# Designing a minibinder against a DUF3077 domain-containing protein

The helical surface of this DUF3077 domain-containing protein mixes nonpolar side chains with hydroxyl groups, histidines and charges of both signs. A binder has to cover the greasy patches without stranding the polar groups between them. All structures and binding effects described here are computed, and none has been measured.

Target sequence: MTDRKKPRDSSEPLKTSGIGSFGEGIGGRIDDRLFRTTAGHDLDYALEQSTVLMSCVHKLTLQAAVDQDYTLVWAAHYLSGMAKALVEDVAHVMAAGAPDSEGKLAP

Starting design, a 66-residue minibinder: SALDDFFDISEEEMYEIGEDSQEGKMSPEVREYLRKVKEFLLEMIGELPEFAEEFKEAIEIIESLQ

Here is the predicted structure of the unmutated complex.
Amino acid sequence: MTDRKKPRDSSEPLKTSGIGSFGEGIGGRIDDRLFRTTAGHDLDYALEQSTVLMSCVHKLTLQAAVDQDYTLVWAAHYLSGMAKALVEDVAHVMAAGAPDSEGKLAP
Amino acid sequence: SALDDFFDISEEEMYEIGEDSQEGKMSPEVREYLRKVKEFLLEMIGELPEFAEEFKEAIEIIESLQ
């Protein structure tokens, strides 16, 4: 078993962290969201799924406009939330992995 | 199709983006993918403004990597 307290080296692949959240609750607050990504998944898998979801959202938003169908609007919302949460998680772990707490990335 | 409209990404390109991101490598391919996602999120803010807060969160993270 490897010691998890060692500095991350570049050979260790990044995985999802489970911080991507979506599913608007009361007032859209983060703490009220019902859904989040789960940790430990390969990033290529997460990105592939987010791409599929965004393709679905594109079709749903076009159809919702044509039909003026609120159910399709809500479907597009939740699927876009899923896609957003996956990319948010991936971007988050890449930001944490590439820059360390004192790293070259400064605000 | 919808992929052609927003995401012109082949299966091979998606694999390369995934490999680079797992290594923490901000390659040009990863940067371009994130730019396309940001464009999608900006469009979603226009289409679904009542849900904009979630999309802005992800946009801010993506912008911090650009």
């Amino acid at each position: 078993m490897t010691d998890r307290k060692k500095p991350r080296d570049s050979s260790e692949p990044l995985k999802t962290s489970g911080i991507g959240s979506f599913g608007e609750g009361i007032g859209g607050r983060i703490d009220d969201r019902l859904f989040r990504t789960t940790a430990g998944h390969d990033l290529d898998y997460a990105l592939e799924q987010s791409t599929v979801l965004m393709s679905c959202v594109h079709k749903l938003t076009l159809q919702a406009a044509v039909d003026q169908d609120y159910t399709l609007v809500w479907a597009a919302h939740y699927l876009s939330g899923m896609a957003k949460a996956l990319v948010e998680d991936v971007a988050h772990v890449m930001a944490a992995g590439a820059p360390d707490s004192e790293g070259k990335l400064a605000p | 199709s919808a992929l052609d409209d927003f995401f012109d990404i082949s299966e091979e390109e998606m694999y390369e983006i995934g490999e680079d991101s797992q290594e923490g490598k901000m390659s040009p391919e990863v940067r371009e993918y994130l730019r396309k996602v940001k464009e999608f999120l900006l469009e979603m803010i226009g289409e679904l403004p009542e849900f904009a807060e979630e999309f802005k969160e992800a946009i801010e993270i993506i912008e911090s990597l650009q």

## Q22N, E29A and L48F

Together, Q22N, E29A and L48F are predicted to be strongly beneficial. The starting design has no reliable placement on the target, and this variant has one. Binder Asn22, in helix 1, hydrogen bonds to target Asp44 and the backbone of Leu43 and Asp44, while its own backbone pairs with that of target Leu14. Binder Phe48, in a loop, rests on target Ala76 and His77, and Ala29 in helix 2 makes no lasting contact. A polar anchor and an aromatic one may fix the orientation, though their shares cannot be separated. This becomes the working design.

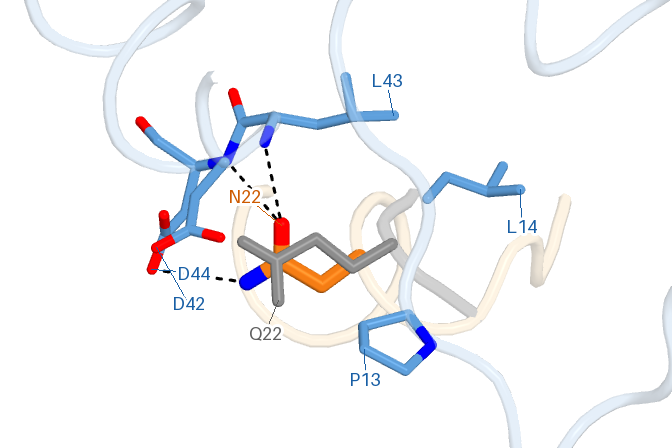
Q22N beside target Leu14, Leu43 and Asp44, with the old side chain gray, the new one orange and target residues blue. Throughout, dashed lines are the polar contacts of just the one model drawn; the text goes by what most predictions agree on, which may be fewer bonds.

## E23D, F40M and L65M

The calculation strongly disfavors E23D, F40M and L65M together, and the pose becomes uncertain. In the working design, binder Glu23 only grazes target Arg8, but Phe40 in helix 2 covers target Met54, Val57 and Ser80, and Leu65 in helix 3 meets target Ala91 and Ala95. Flexible methionines may fill these places less well than a ring and a branched chain. The edits are dropped.

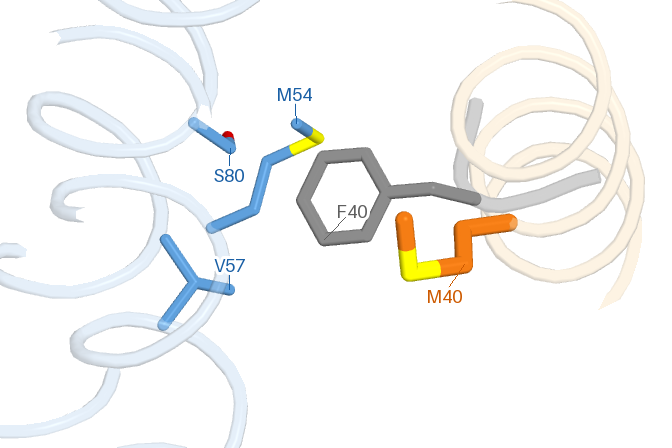
F40M, overlaid on the working design's pose, near target Met54, Val57 and Ser80.

## V37I

On its own, V37I is expected to hurt badly. Binder Val37, in helix 2, fits against target Met54 and Val87, and with isoleucine no dependable pose remains. Both residues are hydrophobic and beta-branched, so the likely problem is a lack of room for one more carbon. Valine stays.

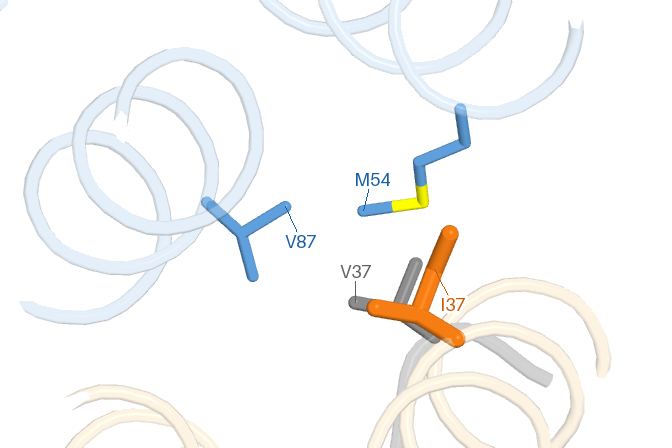
V37I beside target Met54 and Val87.

## F6N and F40D

Combining F6N with F40D is predicted to be highly deleterious, leaving the binder without a clear placement. Both rings lie on target Met54 in the working design, Phe6 from a loop and Phe40 from helix 2. Small polar replacements offer less nonpolar cover, and burying aspartate near target Val57 would probably be costly. Neither edit is kept.

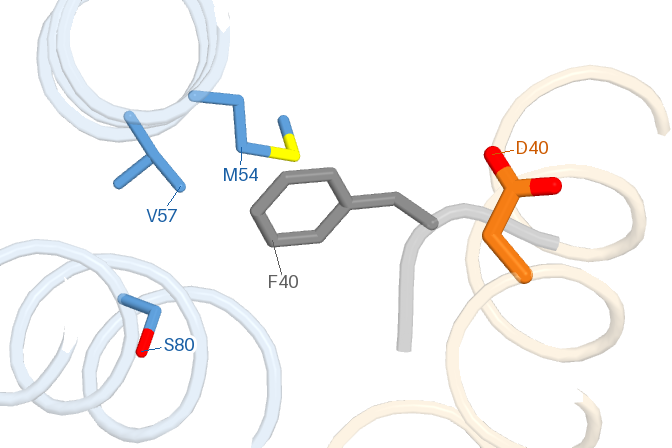
F40D, overlaid on the working design's pose, near target Met54, Val57 and Ser80.

## E11P, N22Q and F48L

E11P, N22Q and F48L are heavily disfavored by the calculation, which no longer settles on a pose. Two of the edits restore starting residues, giving up binder Asn22 at target Asp44 and Phe48 at target Ala76 and His77. Glutamine may be too long for the same hydrogen bonds. Binder Glu11 has no consistent target contact, but proline could distort helix 1, so the cause remains ambiguous. The working design stands.

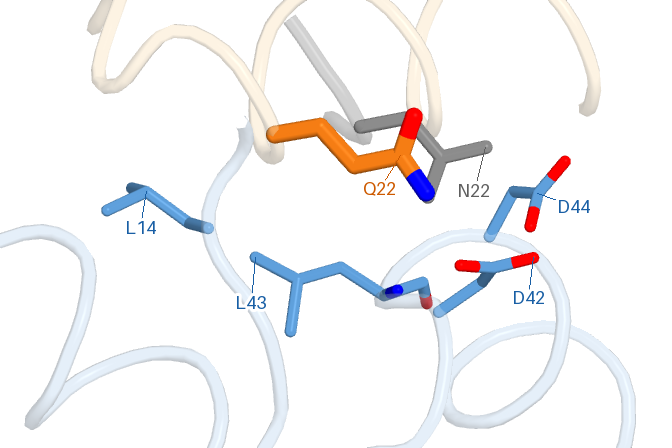
N22Q beside target Leu14, Asp42, Leu43 and Asp44.

## F6M and F51L

The pair F6M and F51L is expected to hurt severely, and the placement becomes unreliable. Binder Phe6 gives up its ring at target Met54, as does the loop residue Phe51 at target Trp74 and His77. Both replacements are hydrophobic, which suggests that size or flat aromatic shape matters in at least one place. Both phenylalanines are retained.

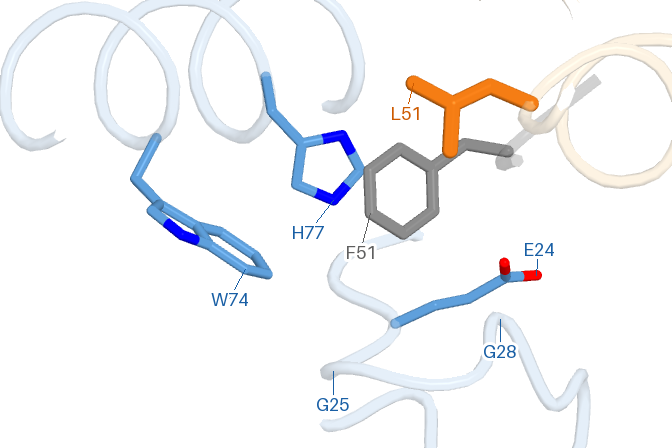
F51L, overlaid on the working design's pose, near target Trp74 and His77.

## E19V and F48L

A strongly deleterious effect is predicted for E19V with F48L. Binder Glu19, in helix 1, only brushes target Asp44, and valine makes no lasting contact. Leu48 still reaches target His77 but misses Ala76. The losses spread: binder Met44 leaves target Ser80, Ala58 leaves target Glu88, and the Glu54 backbone loses its hydrogen bond to target Lys84. The ring at position 48 may seat the neighboring helices, although E19V could contribute. The variant is set aside.

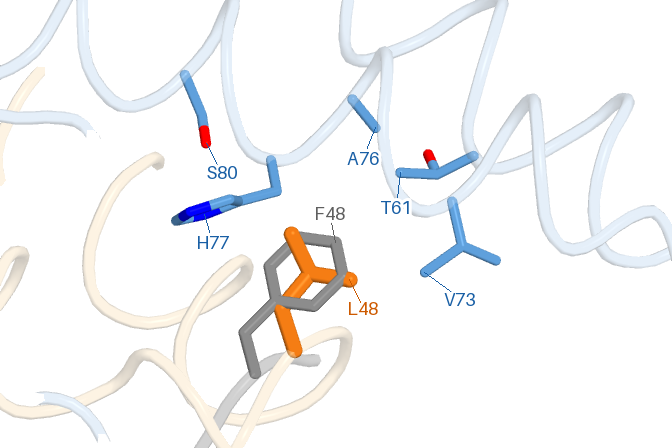
F48L near target Val73, Ala76 and His77.

## F55Q and I61W

F55Q and I61W, both in helix 3, are jointly expected to hurt. Binder Gln55 hydrogen bonds to target Ser80 but gives up the ring's packing on Ser80 and Lys84. Trp61 keeps isoleucine's contacts with target Ala91 and His92 and adds packing and a hydrogen bond at Glu88. Meanwhile, binder Met44 and Phe48 pick up target Thr61 and lose Ser80 and His77 respectively, and Leu41 leaves target Lys84. The new hydrogen bonds apparently do not repay the disturbed packing, and the edits are not adopted.

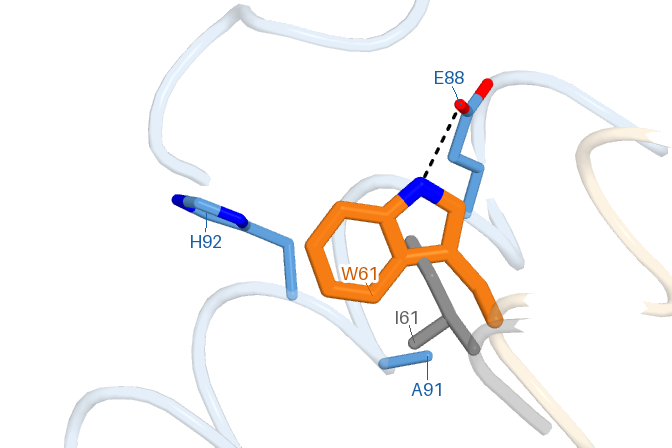
I61W beside target Glu88, Ala91 and His92.

## G18A and N22R

The calculation weighs heavily against G18A with N22R, and finds no convincing pose. Binder Gly18 lies at the edge of target Asp44, where a methyl group could crowd the approach. Arginine might seem a natural partner for that aspartate, but it is probably too long to reproduce Asn22's close hydrogen bonds to the target backbone. Glycine and asparagine remain.

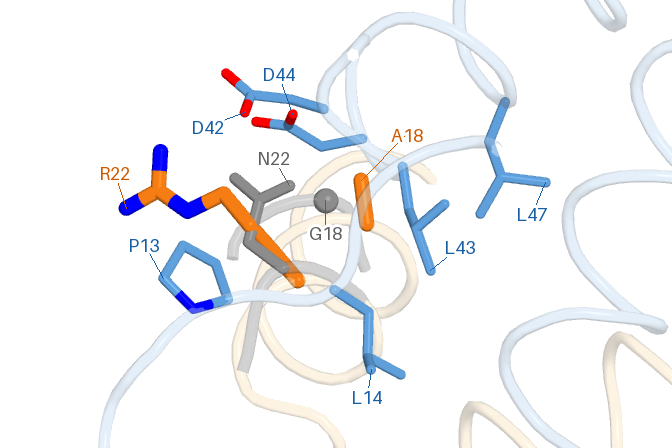
N22R and G18A near target Leu14, Leu43, Asp44 and Leu47.

## E57D

The single edit E57D is predicted to be deleterious. Binder Glu57, in helix 3, forms salt bridges with target Arg33 and Lys84. The shorter aspartate holds only Arg33 and still sits near the like charge of target Glu88. Binder Leu41, Met44 and Phe48 also lose their respective contacts with target Lys84, Ser80 and Ala76, while Phe48 gains Thr61. Reach seems to matter as well as charge, and glutamate stays.

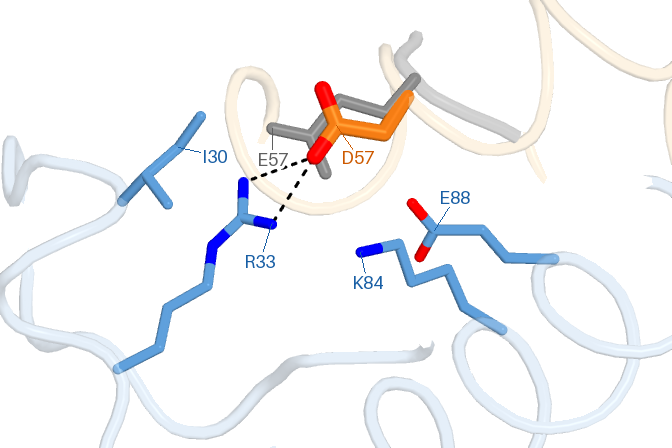
E57D among target Arg33, Lys84 and Glu88.

## L3I and S21A

L3I with S21A is expected to help. Binder Ile3, in a loop, settles on target His58, whereas leucine has no stable partner. Ala21, in helix 1, touches target Leu43 and Met94 just as serine does, but without a hydroxyl in that nonpolar spot, and alanine also favors helices. Either edit could explain the gain, which comes even though binder Glu54 stops packing on target Arg33. Both enter the working design.

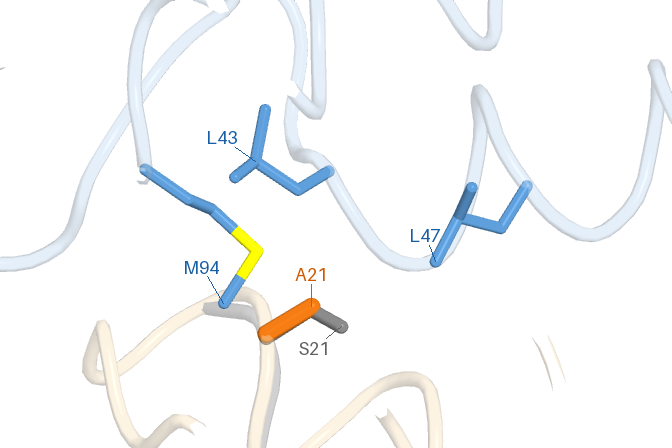
S21A beside target Leu43, Leu47 and Met94.

## F55Y

The calculation favors F55Y. Binder Tyr55 keeps the ring's packing on target Ser80 and Lys84 and adds hydrogen bonds to His77 and Ser80. Elsewhere, binder Met14 gains contact with target Thr51. The earlier Gln55 offers a hydrogen bond in place of the packing, while tyrosine supplies both, which plausibly explains the benefit. Tyr55 is carried forward.

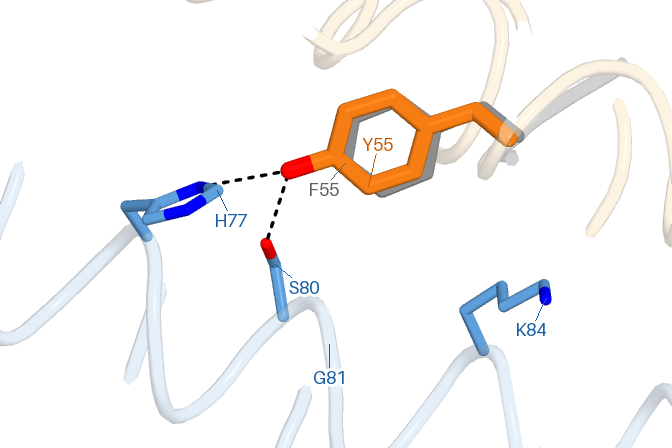
F55Y beside target His77, Ser80 and Lys84.

## F7L and E19Y

Taken together, F7L and E19Y are predicted to be neutral. The binder's loop residue 7 moves from target Met54 to Ser55 and His58, and Phe6, which is off Met54 in the current working design, returns to it. Tyr19 removes a like charge near target Asp44 but scarcely contacts it. These positions may be tolerant, or the effects may cancel. The working design is unchanged.

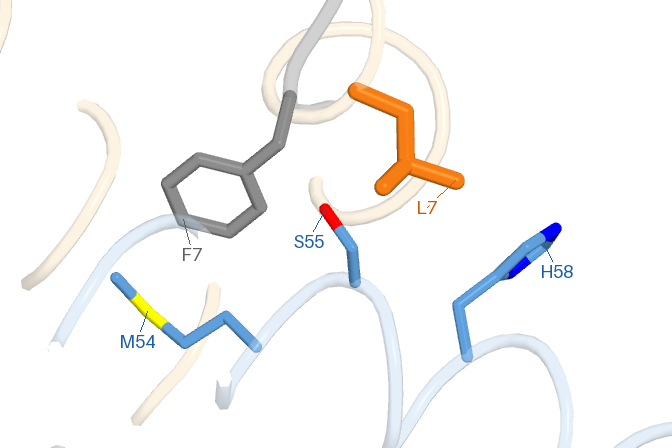
F7L near target Met54, Ser55 and His58.

## M44H and I61L

M44H and I61L are expected to hurt considerably. Binder Met44, in helix 2, lies on target Val57 and Ser80, but histidine contacts Thr61 instead. Leu61 extends isoleucine's contact with target Ala91 to Glu88 and His92, while binder Ile62 loses target Val87 and Glu19 moves away from target Asp44. A polar ring may fit methionine's place poorly, or leucine may displace helix 3. Neither is adopted.

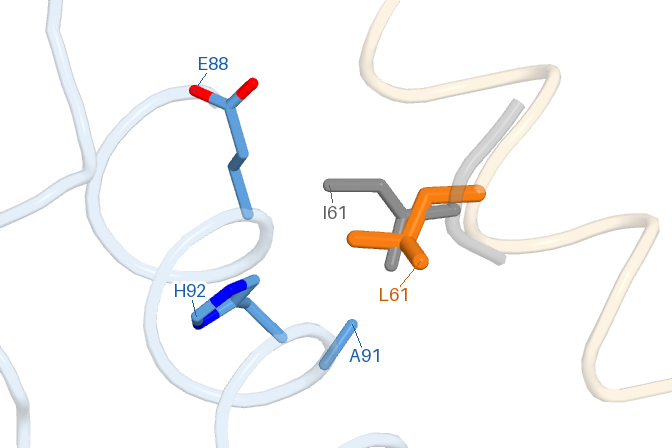
I61L beside target Glu88, Ala91 and His92.

## M14F and F40R

The variant carrying M14F and F40R is strongly disfavored by the calculation. In helix 1, binder Phe14 keeps methionine's contacts with target Leu47 and Glu48 but loses Thr51. Arg40 holds target Met54 while losing Val57 and Ser80, and it brings a charge to a largely nonpolar patch. New contacts from binder Ile3 to target Thr51 and from Phe6 to target Met54 evidently do not compensate. Both edits are discarded.

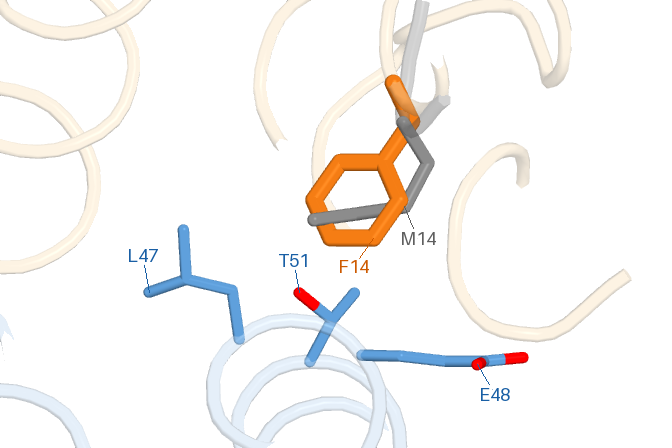
M14F beside target Leu47, Glu48 and Thr51.

## F40R, E54Y and Y55F

F40R, E54Y and Y55F are predicted to be severely deleterious as a set, with no trustworthy pose. Arginine again replaces the ring on target Met54, Val57 and Ser80, and Y55F removes the hydroxyl that serves target His77 and Ser80. Binder Glu54, in helix 3, lies against target Phe22 and Arg33 and hydrogen bonds to the Gly23 backbone, where tyrosine may not fit despite removing a like charge near target Glu24. Any of these could contribute, and none is kept.

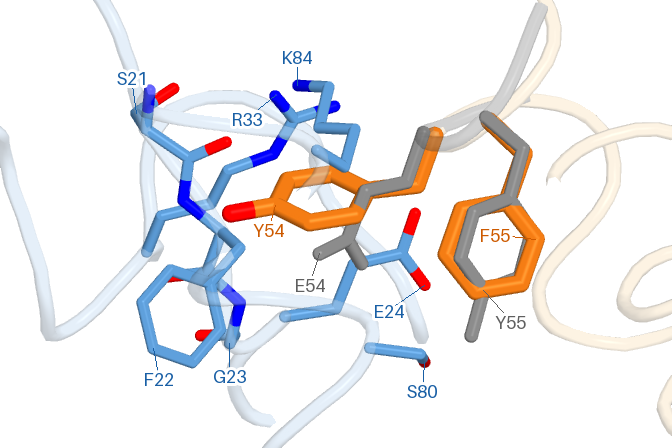
E54Y and Y55F, overlaid on the working design's pose, near target Phe22, Gly23, Arg33, Ser80 and Lys84.

## What the predictions favor for this target

The best design carries L3I, S21A, Q22N, E29A, L48F and F55Y. It is strongly favored over the start, and its interface is modelled with confidence.

Final sequence: SAIDDFFDISEEEMYEIGEDANEGKMSPAVREYLRKVKEFLLEMIGEFPEFAEEYKEAIEIIESLQ

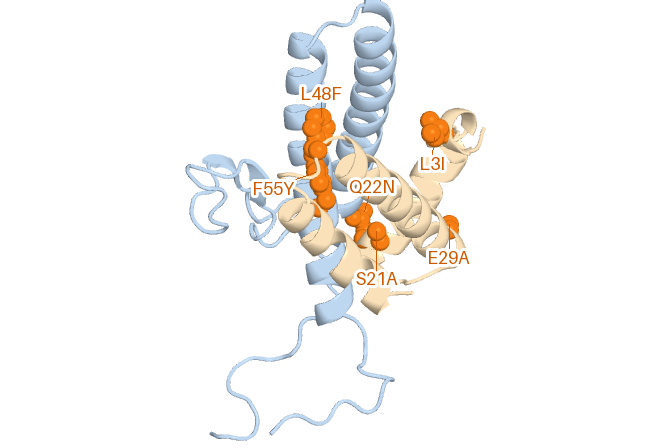
The final complex, with the target pale blue, the binder pale orange and side chains that differ from the start as orange spheres.

The predictions favor closely fitted nonpolar side chains over target Met54, Val57, Ser80 and Val87, supplied by binder Val37, Phe40 and Met44. Binder Phe48 and Phe51 provide aromatic cover around target His77, while Ala21 meets target Leu43 and Met94, and Ile61 and Leu65 lie on target Ala91.

Polar groups appear to need the right reach: binder Asn22 at target Asp44 and the nearby backbone, Tyr55 at target His77 and Ser80, and Glu57 between target Arg33 and Lys84. The evidence is cleanest for Val37, Tyr55 and Glu57, each tested by a single edit. The other preferences are inferred from combined edits and modelled contacts.

The calculations argue against enlarging Val37 or shortening Glu57 and, less directly, against lengthening Asn22, putting a charge at position 40, or giving up the rings at 40, 48 and 51. Extra contacts at one residue are a poor guide, since disfavored variants often gain them while losing packing elsewhere.